Designing a minibinder against a firefly von Hippel-Lindau domain protein

The target was a protein from Lampyrinae fireflies that contains a von Hippel-Lindau tumour suppressor beta domain. The sequence used may represent only one domain of it.

Target sequence: MDDGERSADDQGNLVRSVDSHHPSYIRVTNLCPEAVDLIWIDYQGRHVKYTKLSNRAFVDVNTFETHPWIAVHSDKKDKVLMNNKFIYMPTRSRPVPNLPADAPLQFLRVSVSITLPVYSLRYRALLEIRSYLTTVSDVDTLDLPAELRNALKVTILDRISLTQNLLQRI

Starting binder, 81 residues: MEPYLVRIIQPTNPEDTDFDDPNIQYTGLYIELDSEEALEKLRALAEEGKPLKDPDAEDDEDVEVPKVRVETAEEIRARVR

The site combined an exposed strand edge with a neighbouring helix. The binder's second strand paired with that edge, its Y26, G28 and Y30 making backbone hydrogen bonds to target D60, F58 and R56, respectively. The binder's first strand and second helix met the target helix between K153 and Q164. All structures and binding effects here were computed, not measured, and may be mistaken. Mutated positions always refer to the binder.

1. The first mutant changed L to I at position 5, R to K at position 7 and D to F at position 20. Predicted binding moved downward, and the starting design was kept. In the binder's first strand, L5 had rested against target K153 and L157, while R7 had touched target F58 and hydrogen-bonded to S161. Binder D20 was a peripheral loop residue. The mutant could not be placed reliably, so its contacts were unknown.

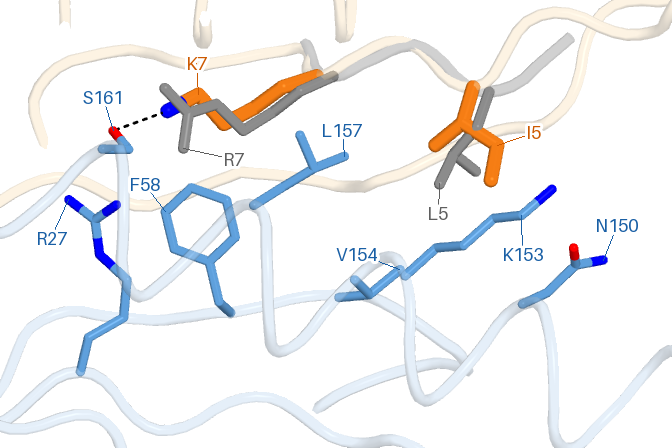
R to K at position 7 and L to I at position 5, with old side chains gray, new ones orange and target residues, including F58, K153 and S161, blue. Only one of the repeated predictions is pictured each time, with dashes for its possible hydrogen bonds; the text counts only contacts that most of the models share.

2. Changing I to V at position 24, T to K at position 27 and E to D at position 61 greatly improved predicted affinity, and all three were carried forward. In the pairing strand, binder T27 had hydrogen-bonded to the backbone of target F58, whereas K27 lay against target V59. The two loop positions made little contact before or after. Lysine's long hydrocarbon stem may have suited the valine, although that mutation was not tested alone.

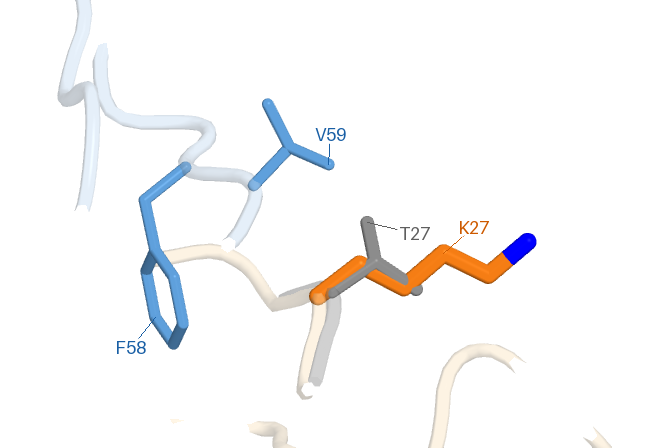
T to K at position 27, with target F58 and V59.

3. R to I at position 7, Y to W at position 30 and E to P at position 32 seemed to diminish modelled affinity sharply and were dropped. Binder Y30 had bridged the target's strand and helix, touching R56, F58, V154 and L157 and hydrogen-bonding to D158. Binder E32 had bonded to target N150. No dependable complex emerged. Tryptophan's bulk, proline's disruption of the strand or the loss of binder R7 could each have contributed.

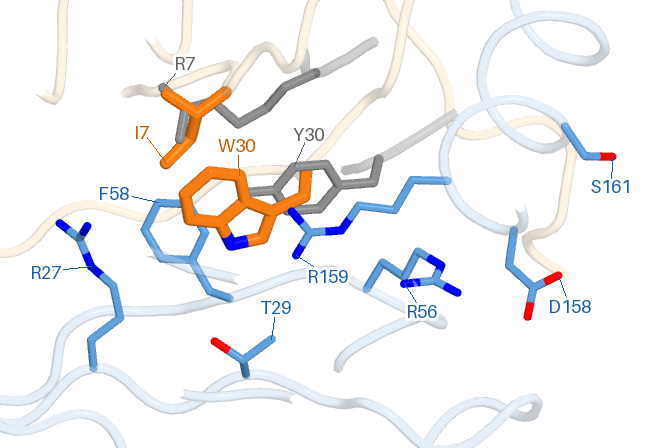
Y to W at position 30 and R to I at position 7, with target R56, F58, D158 and S161.

4. After R to H at position 7 and P to R at position 22, computed binding fell far below the best design so far. Binder H7 replaced a like-charge encounter with target R27 by a hydrogen bond but no longer reached target S161. In the binder loop, R22 engaged target V96 and Q106. The binder shifted and its Y30 left target F58, which may have outweighed the new bonds.

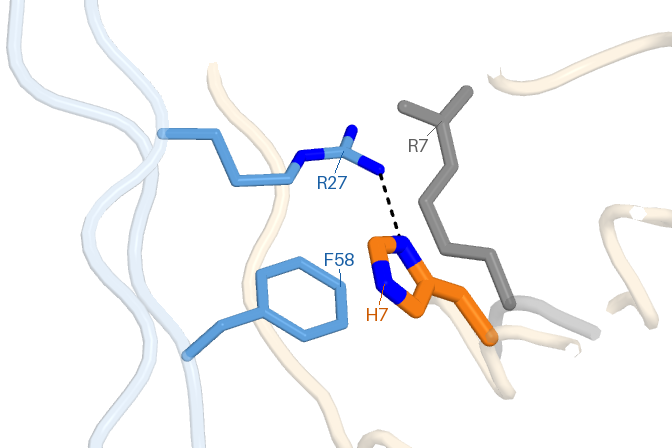
R to H at position 7, with target R27 and F58 and the old binder laid onto the new pose.

5. E to Q at position 2, R to Y at position 7 and Y to D at position 30 greatly weakened predicted affinity. The first mutation removed a loop charge near target D140, but the mutant had no trustworthy placement. Aspartate at position 30 plausibly both sacrificed the ring's packing and repelled target D158, though the change at position 7 could also have mattered.

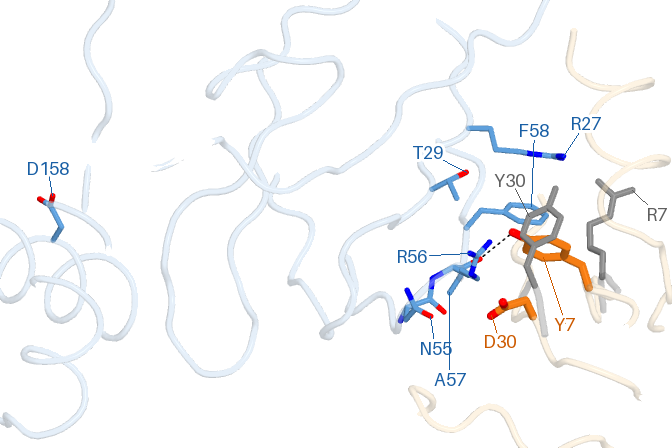
Y to D at position 30 and R to Y at position 7, with target R27, R56, F58 and D158.

6. D to N at position 21 and I to V at position 76 appeared to reduce computed affinity severely. Loop position 21 had no stable target contact in either form. On the binder's second helix, I76 had touched target I160 and S161, while the shorter valine reached only I160. Reduced nonpolar packing was a possible cause, but so small a contact change did not fully explain the drop.

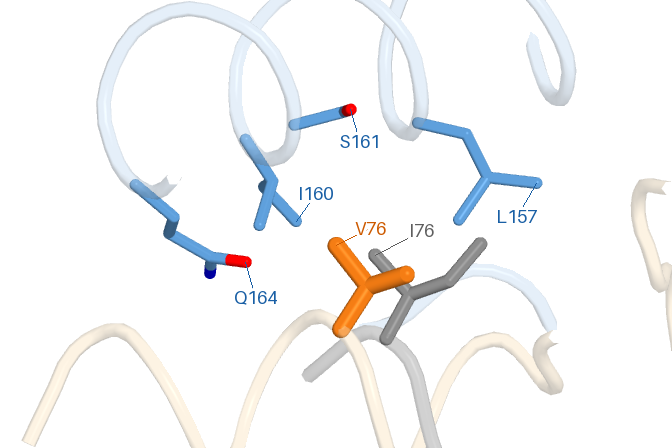
I to V at position 76, with target L157, I160, S161 and Q164.

7. With Q to E at position 25 and R to Q at position 77, modelled binding moved steeply downward. Binder Q25, just before the pairing strand, had lain against target D60 and N62, whereas binder R77 had only grazed the target. The new contacts were uncertain, but a negative charge beside target D60 was a reasonable suspect.

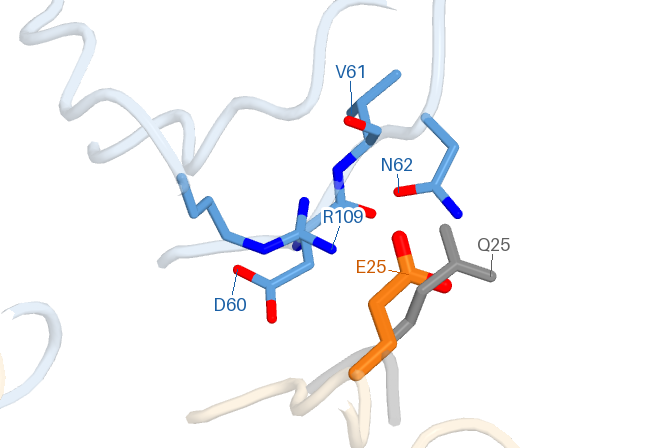
Q to E at position 25, laid onto the earlier design's pose, with target D60, N62 and R109.

8. D to Q at position 20, Y to H at position 30 and E to D at position 32 weakened expected affinity by a wide margin. No reliable arrangement was found. Position 20 had made no steady contact, so the strand mutations were likelier causes: histidine offers less nonpolar surface than tyrosine, and aspartate might have fallen short of target N150.

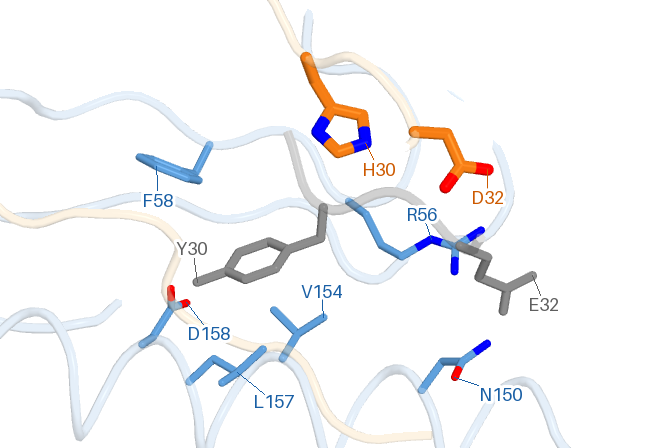
Y to H at position 30 and E to D at position 32, laid onto the earlier design's pose, with target F58, N150, V154 and D158.

9. L to K at position 29 and R to A at position 77 seemed to enhance predicted affinity, and this mutant became the best design so far. Binder K29 kept leucine's contact with target A57 and added a hydrogen bond to S54, suggesting that a polar tip suited this end of the strand. The backbone of binder A77 bonded to target Q164. Binder A73 and I76 also settled against target L157, with I76 leaving target I160 and S161. Either mutation could have supplied the gain.

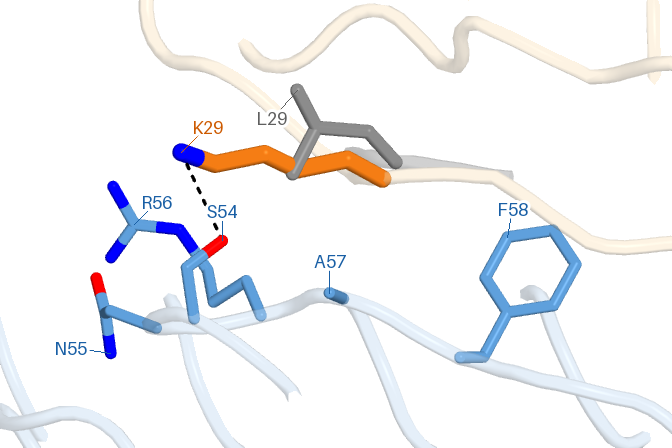
L to K at position 29, with target S54, R56 and A57.

10. After L to P at position 5, K to T at position 27 and K to L at position 29, predicted binding dropped steeply. Binder L5 had touched target N150 and K153, but proline made no lasting contact. Binder T27 still met target V59, while L29 lacked the bond to target S54. The binder shifted, pulling its Y30 off target V154 and L157. Proline may have distorted the first strand, though the two reversions confounded that reading.

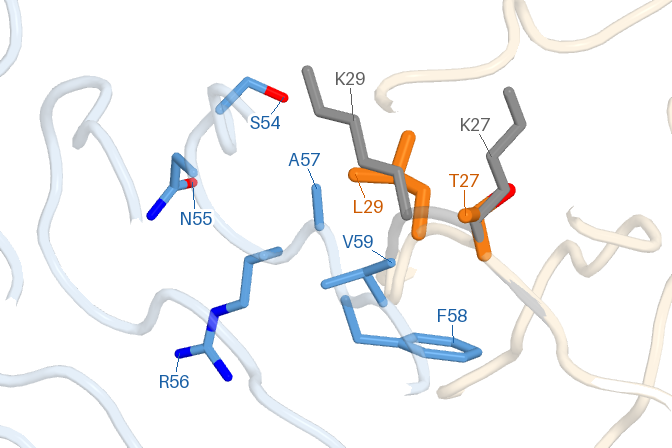
K to L at position 29 and K to T at position 27, with target S54, A57 and V59.

11. L to Y at position 5, Q to R at position 25 and K to H at position 29 weakened modelled affinity. Binder Y5 reached further than leucine, adding target R56 and V154. However, binder R25 lost glutamine's hydrogen bond to the target D60 backbone, and H29 lost the bond to target S54. The extra packing apparently did not compensate.

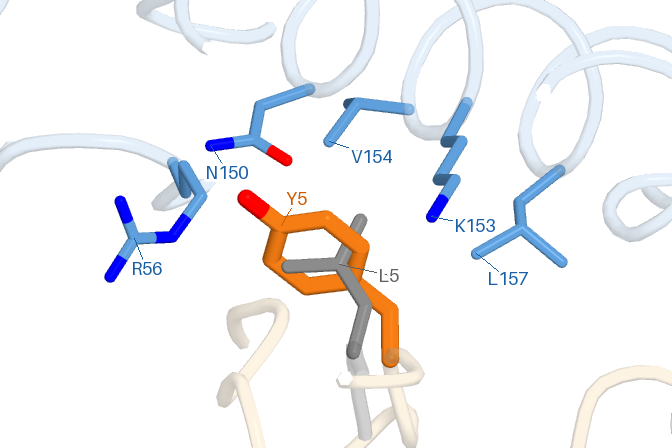
L to Y at position 5, with target R56, N150, K153 and V154.

12. K to Q at position 27, L to E at position 45 and V to G at position 65 appeared to enhance computed affinity, and all three were kept. Binder Q27 lay against target V59 as lysine had, and positions 45 (first helix) and 65 (loop) made no steady contact. The gains came elsewhere: binder P22 and N23 engaged target Q168, and binder Q25 hydrogen-bonded to target N62. The benefit may therefore have been indirect, and no single mutation could be credited.

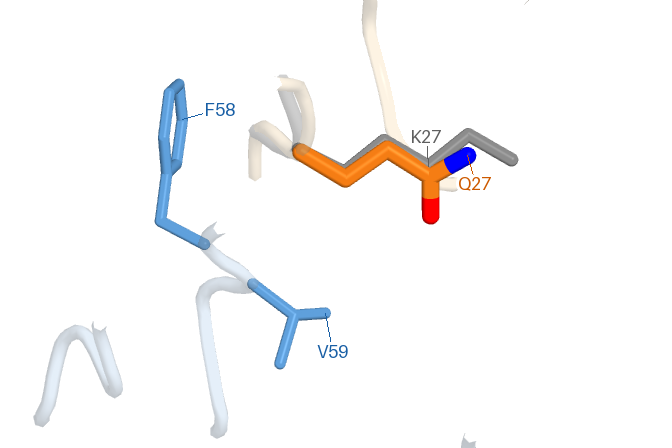
K to Q at position 27, with target F58 and V59.

13. With Q to T at position 27, K to E at position 29 and A to R at position 77, predicted binding moved below the best design so far. Binder T27 and E29 preserved the contacts with target V59, S54 and A57, and position 77 remained marginal, so local contacts did not explain the decline. Losses elsewhere might have: binder P22 and N23 released target Q168, and binder D61 lost a hydrogen bond to target S54.

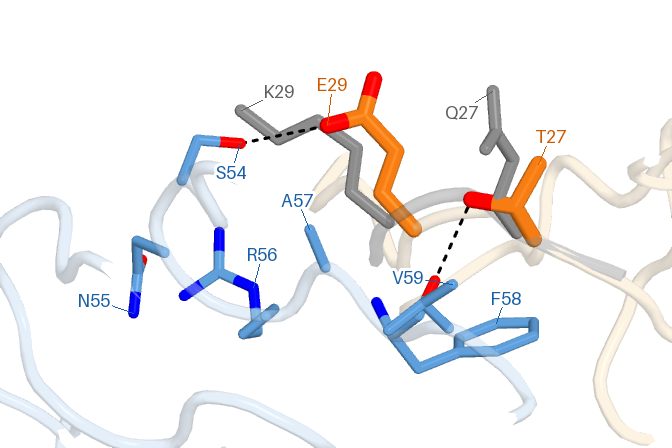
K to E at position 29 and Q to T at position 27, with target S54, A57, F58 and V59.

14. L to A at position 5, Q to R at position 25 and Q to M at position 27 greatly weakened expected affinity. Binder M27 still touched target V59, but A5 no longer reached target N150 and K153, and R25 gave up the hydrogen bonds to target D60 and N62. The loop contacts with target Q168 also disappeared. Positions 5 and 25 were the likelier causes.

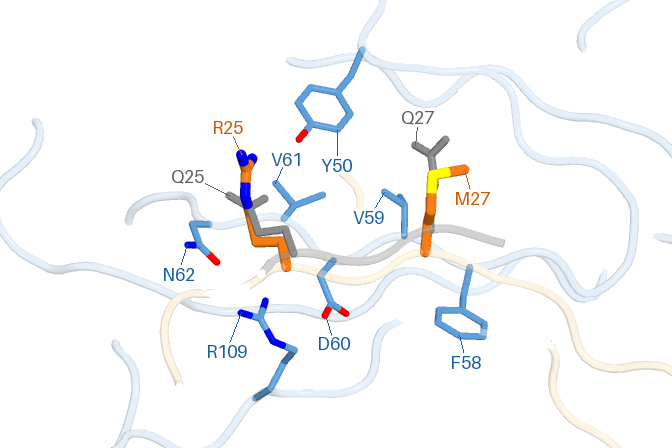
Q to R at position 25 and Q to M at position 27, with target V59, D60 and N62.

15. P to L at position 22, Q to M at position 25 and K to D at position 29 seemed to diminish modelled affinity sharply and were discarded. The mutant's placement was too uncertain to give contacts. Methionine presumably could not replace the hydrogen bonds of binder Q25, aspartate lacked lysine's long stem beside target A57, and leucine may have loosened the loop facing target Q168.

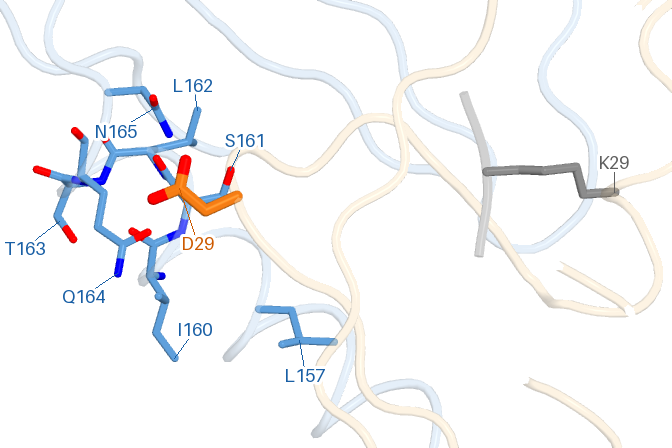
K to D at position 29, laid onto the earlier design's pose, with target L157, I160, S161 and Q164.

The best design overall was mutant 12, which had a confidently modelled interface and was predicted to bind far better than the start. Its new residues were V24, Q27, K29, E45, D61, G65 and A77.

Final sequence: MEPYLVRIIQPTNPEDTDFDDPNVQYQGKYIELDSEEALEKLRAEAEEGKPLKDPDAEDDDDVEGPKVRVETAEEIAARVR

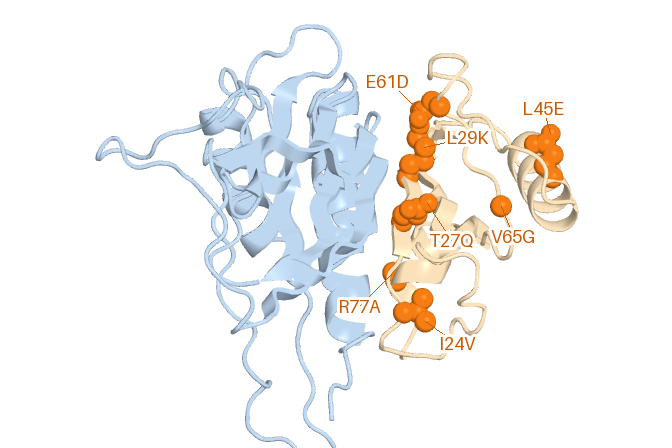
The whole final complex, with the target pale blue, the binder pale orange and side chains that differ from the start as orange spheres.

The predictions favoured a binder that paired its backbone at positions 26, 28 and 30 with the target's strand edge while also covering the adjacent helix. Along that edge, they favoured glutamine at 25 to hydrogen-bond with target D60 and N62, glutamine or lysine at 27 over target V59, and lysine at 29 to span target A57 and S54. Tyrosine at 30 linked both parts of the site, offering its ring for packing and a hydrogen bond to target D158. Binder L5, R7 and I76 supported the helix contact, alanine sufficed at 77, and loop contact with target Q168 accompanied the best result.

The predictions disfavoured mutants that replaced binder R7, Q25 or Y30, shortened I76, exchanged L5 for a smaller, bulkier or differently branched residue, or put proline in the contacting strands. Because mutations always came in groups, these preferences remained inferences, but added contacts generally did not help when established ones were lost.